The target, an AlpA family phage regulatory protein from Gammaproteobacteria: MLNTTPTPTEILKQYAESERFCREAERKRITTLSRSQAWQLEKQGRFPKRRKIGNTNVWLLSDLLYWIAQQEEV

The starting antibody Fv: VH: QVQLVQSGAEVKKPGSSVKVSCKASGGSFSNLIIGWVRQAPGQGLEWVGSVNLKYGATNYARKFQGRVTITADKSSNIAYMELTSLRFEDTAVYYCARVYDEGEDEDDPDYSDYLDVWGQGTTVTVSS VL: QSALTQPPSASGSPGQSVTISCTGTYNDIGYGYGVSWYQQHAGKVPKLMIFEVSKRPSGVPDRFSGSKSGNTASLTVSGLQAEDEADYYCSSETDGTPPFVFGGGTKLTVL

Co-folded model of the target and the binder:
């Protein structure tokens, strides 16, 4: 783990955002990944783990943005 | 009303690169996704890739992986598609389109993205 | 590779109904993804006719209808008119790459 890993606050600031939960539709818009692609990557440990609020899957925006930022290195 | 206006036609030699632009205007652009679809002469529609204009996230069809780069200029609401190492078979009309998701309910079994607004197309011709 | 299979052509006389099929796999239409249909007249840009299997955008006549069963989606054009002569493409999301796939297209001829 690099010492330069941005904090959630730092990653949110880079994208001019505040923290929120994102549901499936917003997660898809933010990452451009289909539902199935996101699930396959999560199963491989290569996408942020989803959380549950009741029966609804959600993701933290900061987790999604961090994931996006890491794709630039490939 | 969202409108997509693309850059003009291009004639390129094999081995070179082309960069097509797609400017979004009108309407709200929060979290706008631009997809790229191409159509070779006499052929069907083919997905190239997409970009989220706000966050810069991309996807690419496997066929184009390594030769295509799709980028966004958030300040001007322009998406770009650059295709390198051009071949004769890359001759096509390249469309941009808004990837939209009108689903109010993620539990709808028919929920899916679709391409509701299309640019006018950019003809790219690869010839010697 | 997800290949959505459409018949290469279809035809009908004015006033008749024509149905165009779009057959996918377990990984796209059969998984439960919605289906869209696009109309393209010769030399023109594609136009969205049906989204999320059966919904019509504003301005699309109700004689265009869509449905899905299993791995197969269908576009039905009733009350066929001369201006319906065009190429029609289905599309779906997929769990592979690319995240979107199109059918090969169906040329609809109005006799």
């Amino acid at each position: 783990m690099l010492n330069t890993t941005p904090t959630p606050t730092e990653i949110l600031k880079q994208y001019a955002e505040s923290e929120r939960f994102c549901r499936e539709a917003e997660r898809k818009r933010i990452t451009t990944l289909s539902r199935s692609q996101a699930w396959q990557l999560e199963k491989q440990g290569r996408f942020p783990k989803r959380r549950k609020i009741g029966n609804t899957n959600v993701w933290l925006l900061s987790d999604l943005l961090y994931w996006i930022a890491q794709q630039e290195e490939v | 009303q969202v409108q997509l206006v693309q850059s003009g036609a291009e004639v390129k030699k094999p081995g070179s690169s082309v960069k097509v632009s797609c400017k979004a205007s009108g309407g709200s652009f929060s979290n706008l996704i631009i997809g790229w679809v191409r159509q070779a002469p006499g052929q069907g529609l083919e997905w190239v890739g997409s970009v989220n204009l706000k966050y810069g996230a991309t996807n690419y069809a496997r066929k184009f992986q390594g030769r295509v780069t799709i980028t966004a200029d958030k300040s001007s609401n322009i998406a770009y598609m650059e295709l390198t190492s051009l071949r004769f078979e890359d001759t096509a009309v390249y469309y941009c389109a808004r990837v939209y998701d009108e689903g109010e309910d993620e539990d709808d079994p028919d929920y899916s993205d679709y391409l509701d607004v299309w640019g006018q197309g950019t003809t790219v011709t690869v010839s010697s | 590779q997800s290949a959505l299979t459409q018949p290469p052509s279809a035809s009908g006389s004015p006033g008749q109904s024509v149905t165009i099929s779009c057959t996918g796999t377990y990984n796209d239409i059969g998984y439960g993804y919605g289906v869209s249909w696009y109309q393209q007249h010769a030399g023109k840009v594609p136009k969205l006719m049906i989204f999320e299997v059966s919904k019509r955008p504003s301005g699309v006549p109700d004689r265009f209808s869509g449905s899905k069963s299993g791995n197969t989606a269908s576009l039905t054009v009733s009350g066929l008119q001369a201006e319906d002569e065009a190429d029609y493409y289905c599309s779906s999301e997929t769990d592979g790459t690319p995240p979107f796939v199109f059918g090969g297209g169906t040329k609809l001829t109005v006799l």

The site was largely helical, centred on the target's Arg23 to Gln37, with Tyr15, Glu17, Leu65 and Ile68 alongside. Numbering is sequential along each chain, with no antibody scheme, and residues without a heavy-chain or light-chain label belong to the target. All structures and binding effects were computed, not measured. Each variant was compared with the baseline, the best design up to that point.

Heavy-chain N52M + A57Y was predicted to be detrimental to binding. In CDR-H2, heavy-chain Asn52 had hydrogen-bonded to the Arg29 backbone, while heavy-chain Ala57 rested against Thr31 and Ile68. The variant had no reliable pose. Methionine cannot supply that bond and tyrosine may have been too bulky, so either could have been responsible.

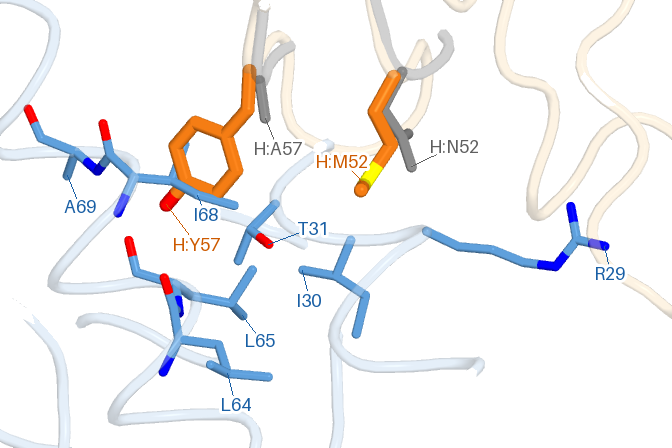
Heavy-chain N52M + A57Y laid onto the baseline pose near Arg29, Thr31 and Ile68, with old side chains gray, new ones orange and target residues blue. In every panel, a dashed line is a polar contact in that particular model; the text goes by what most predictions agree on, which may be fewer bonds.

With heavy-chain Y55K + T58L, the baseline remained the better predicted binder. Heavy-chain Tyr55 had lain against Tyr15, Glu17, Ile30 and Leu65 and hydrogen-bonded to Glu17, while the backbone of heavy-chain Thr58 bonded to Thr32. The variant could not be placed with confidence. Charged lysine probably suited this largely hydrophobic patch poorly.

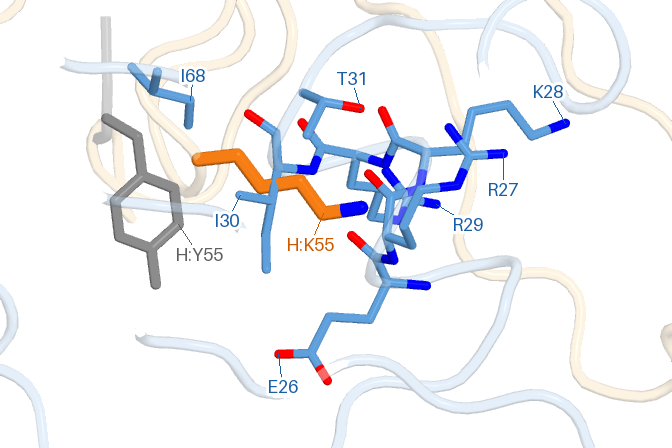
Heavy-chain Y55K overlaid on the baseline pose near Arg29, Ile30 and Ile68.

Once heavy-chain T58A + light-chain G96L was in the sequence, predicted affinity was essentially unchanged, and the baseline stayed. Heavy-chain Ala58 kept the bond to Thr32, which needed only its backbone. In CDR-L3, light-chain Gly96 had grazed Gln37, and leucine found no lasting contact.

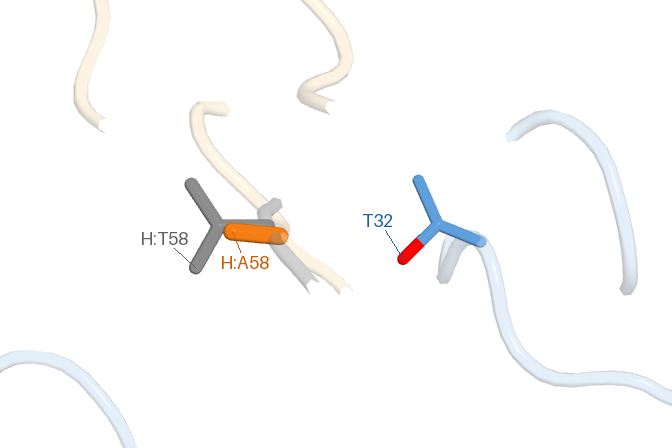
Heavy-chain T58A beside Thr32.

Heavy-chain T58Y + N59H: predicted binding deteriorated sharply. The old residues had offered the backbone bond and a light touch at Thr32. Two rings may have crowded that loop, though no dependable pose emerged to show it.

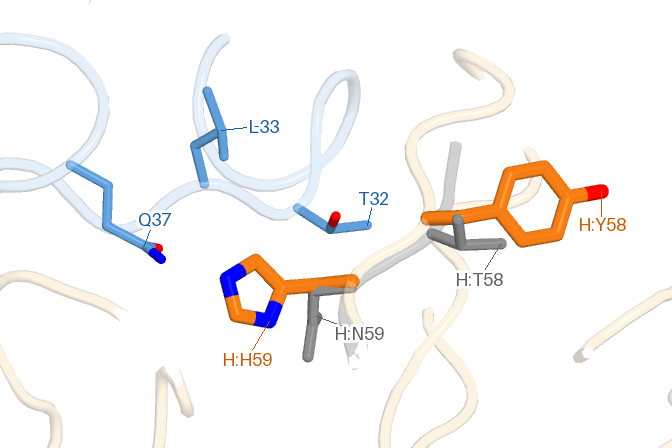
Heavy-chain T58Y + N59H laid onto the baseline pose near Thr32, Leu33 and Gln37.

Heavy-chain N31T + light-chain D95L was detrimental to modelled binding. Heavy-chain Asn31, in CDR-H1, had only brushed Arg29, and light-chain Asp95 had sat against Ser36. Leucine may have been a poor neighbour for that polar residue, but the new pose was uncertain.

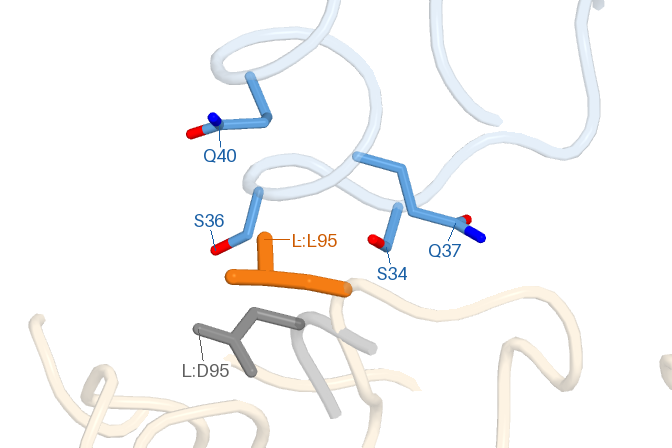
Light-chain D95L near Ser34, Ser36 and Gln37.

With heavy-chain D113V, the baseline was outperformed in the predictions. This CDR-H3 replacement gave up a salt bridge to Lys28, which valine hardly reached. However, heavy-chain Asp101 picked up a bridge to Lys28, heavy-chain Glu104 formed one with Arg29, and light-chain Glu93 settled against Lys28. Removing one acid from a crowd of them may have let the others pair better. This variant became the baseline.

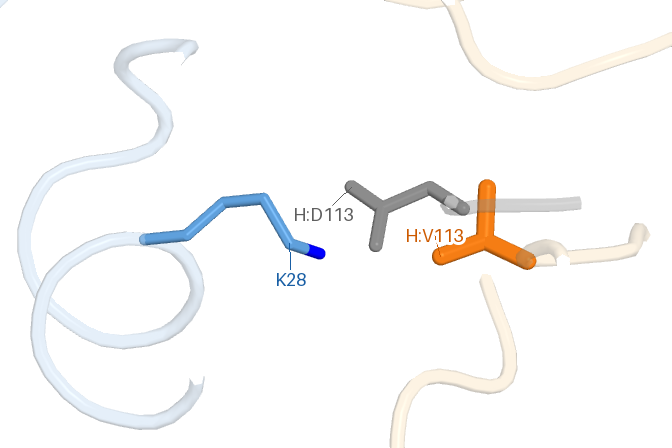
Heavy-chain D113V beside Lys28.

Once heavy-chain Y55L was in place, predicted affinity was far lower, with no trustworthy pose. Leucine is hydrophobic but lacks both the broad ring that had covered Tyr15, Ile30 and Leu65 and the hydroxyl for Glu17. Hydrophobicity alone seemed insufficient here.

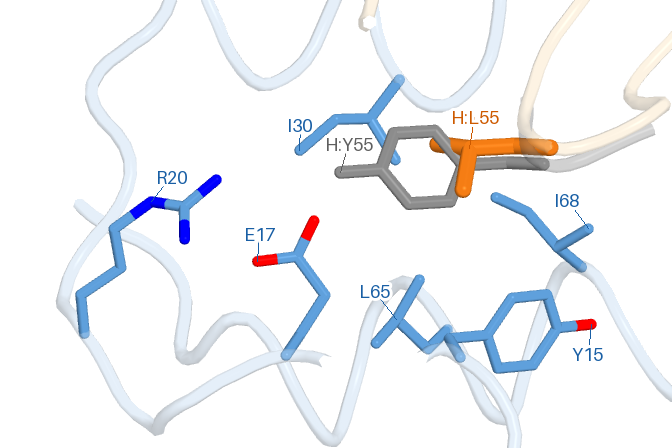
Heavy-chain Y55L among Tyr15, Glu17, Ile30 and Leu65.

Heavy-chain A57L: computed binding fell steeply, and the pose became uncertain. Alanine's methyl group had already reached Thr31 and Ile68, so leucine probably had no room. That reading also fitted the earlier tyrosine at this position.

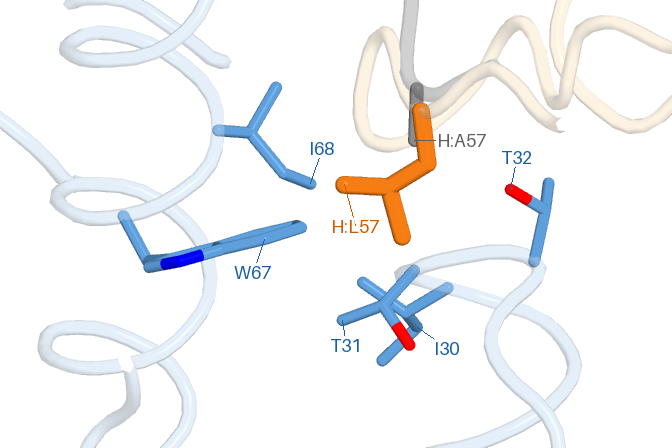
Heavy-chain A57L overlaid on the baseline pose near Thr31 and Ile68.

Heavy-chain Y55W + light-chain Y31F was predicted to be highly detrimental. Both replacements removed a hydroxyl, one from the partner of Glu17 and one from a CDR-L1 residue at the fringe of Arg35. Without a credible pose, their effects could not be separated.

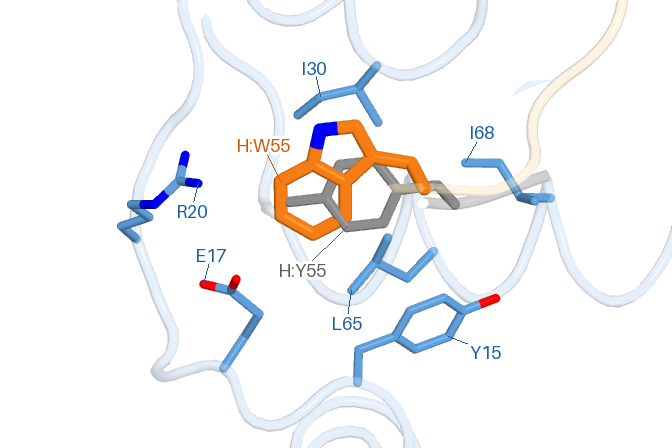
Heavy-chain Y55W near Tyr15, Glu17, Ile30 and Leu65.

Against heavy-chain K54H + Y55M, the baseline was by far the better predicted binder. Heavy-chain Lys54 had formed a salt bridge with Glu17, so the pair replaced both of that glutamate's polar partners. Mostly neutral histidine and flexible methionine were probably weak substitutes, and the binding geometry was unresolved.

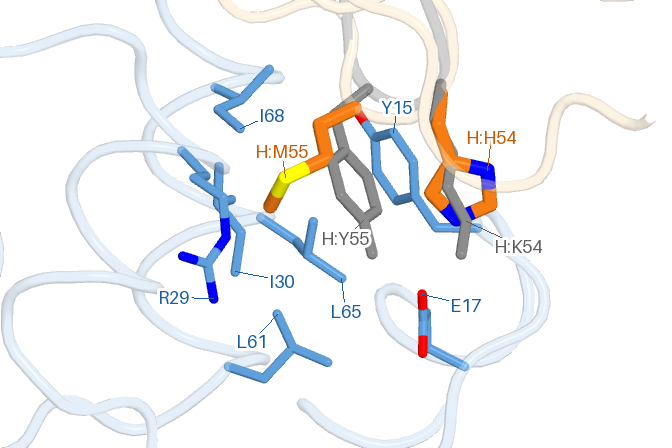
Heavy-chain K54H + Y55M laid onto the baseline pose near Tyr15, Glu17 and Ile30.

With heavy-chain Y55W + G103N in the sequence, expected affinity was lower. Tryptophan covered the same four residues as tyrosine but made no hydrogen bond to Glu17. In CDR-H3, the backbone bond from heavy-chain Gly103 to Arg29 gave way to glancing contacts with Ala25 and Arg29. Light-chain Asp95 also lost its bonds to the Arg35 and Ser36 backbone. Preserved packing apparently could not make up for the missing bonds.

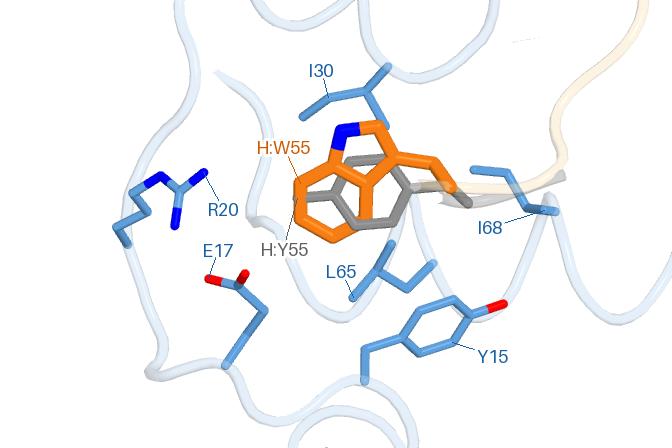
Heavy-chain Y55W with Tyr15, Glu17, Ile30 and Leu65.

Heavy-chain E102Q + light-chain G96D: predicted binding held steady, and the baseline was kept. Heavy-chain position 102 only skimmed Arg29, before and after. Light-chain position 96 lost a backbone bond to Ser34, light-chain Asp95 lost its bonds to Arg35 and Ser36, and light-chain Glu93 no longer nestled against Lys28. The contacts did not explain why this cost so little.

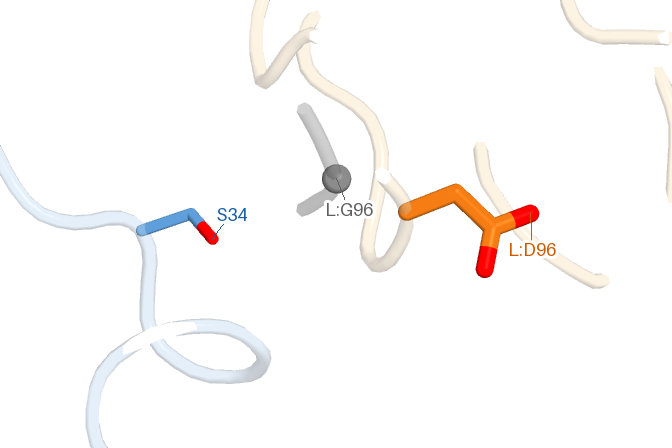
Light-chain G96D beside Ser34.

Heavy-chain A57S + light-chain T97D was beneficial to predicted binding. Serine kept alanine's contacts with Thr31 and Ile68 and added a hydrogen bond to the Ile30 backbone, plausibly because it was small enough to fit. Light-chain Tyr31 came to rest on Arg35, while light-chain position 97 lost its bond to Gln37 and heavy-chain Glu104 its bridge to Arg29. Neither replacement was tested alone, and both entered the baseline.

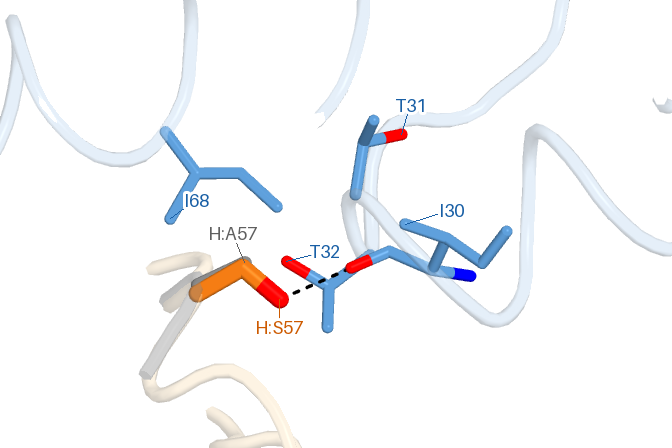
Heavy-chain A57S near Ile30, Thr31 and Ile68.

With heavy-chain G56P, the baseline was much the stronger modelled binder. Glycine had just grazed Glu72, and proline just grazed Ile68. The larger change was next door, where heavy-chain Tyr55 gained contact with Ile68 but lost both its packing and its hydrogen bond with Glu17. Proline's rigid backbone probably reshaped the loop.

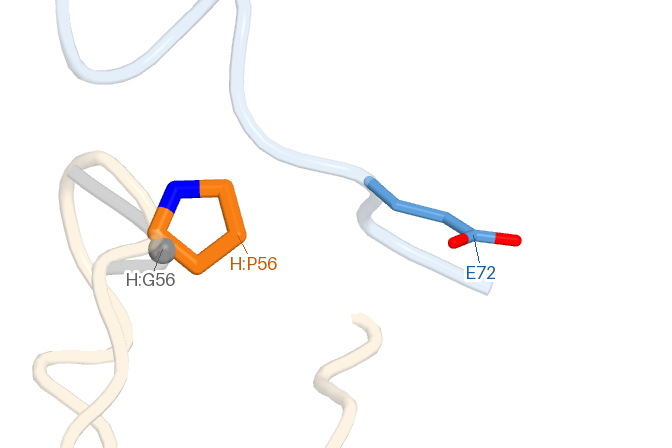
Heavy-chain G56P near Glu72.

Once heavy-chain D105Y + light-chain D95N was introduced, predicted affinity was higher. Heavy-chain Asp105 had made no stable contact, whereas tyrosine spread across Glu24, Ala25 and Arg35. Light-chain position 95 went from bonding to the Ser36 backbone to using its own backbone to bond with Ser34 and Ser36. Nearby, light-chain Tyr31 lost a bond to Arg35, and heavy-chain Glu104 packed against Arg23 but approached the like-charged Glu26. The new ring and bonds probably outweighed those costs, and both replacements were kept.

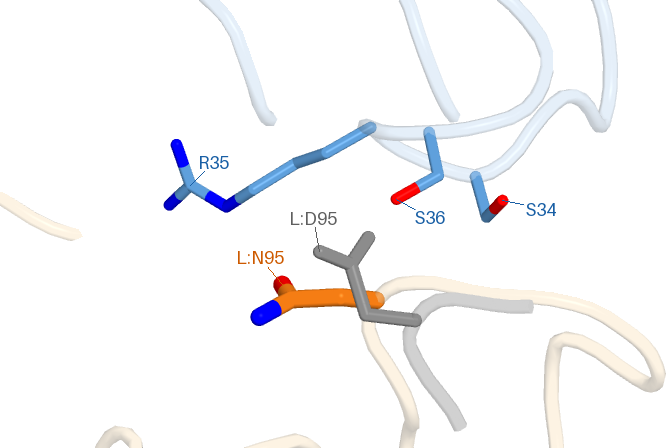
Light-chain D95N beside Ser34, Arg35 and Ser36.

The best design thus carried heavy-chain A57S + D105Y + D113V and light-chain D95N + T97D. It had a confidently modelled interface and was predicted to bind far better than the start.

Its sequence: VH: QVQLVQSGAEVKKPGSSVKVSCKASGGSFSNLIIGWVRQAPGQGLEWVGSVNLKYGSTNYARKFQGRVTITADKSSNIAYMELTSLRFEDTAVYYCARVYDEGEYEDDPDYSVYLDVWGQGTTVTVSS VL: QSALTQPPSASGSPGQSVTISCTGTYNDIGYGYGVSWYQQHAGKVPKLMIFEVSKRPSGVPDRFSGSKSGNTASLTVSGLQAEDEADYYCSSETNGDPPFVFGGGTKLTVL

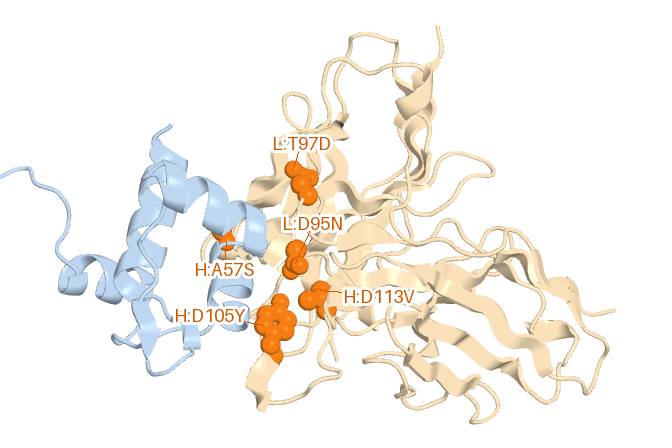
The final complex, with the target pale blue, the binder pale orange and side chains that differ from the start as orange spheres.

Overall, the predictions favored a CDR-H2 anchored by heavy-chain Tyr55, its ring on the hydrophobic patch and its hydroxyl on Glu17. Around it, they favored keeping heavy-chain Asn52, Lys54 and Gly56, with a small residue at 57, serine in the best design. Heavy-chain position 58 bonded through its backbone and appeared to tolerate alanine. The basic Arg23, Lys28 and Arg29 were met by acids at heavy-chain 101, 104, 106 and 107 and light-chain 93, although valine beat aspartate at heavy-chain 113. The best design also paired an aromatic at heavy-chain 105 with a compact polar residue at light-chain 95, facing Ser34 and Ser36. The changes to avoid, on these predictions, were replacing heavy-chain Tyr55, putting proline at heavy-chain 56, and adding bulk at heavy-chain 57 or, less certainly, 58 and 59.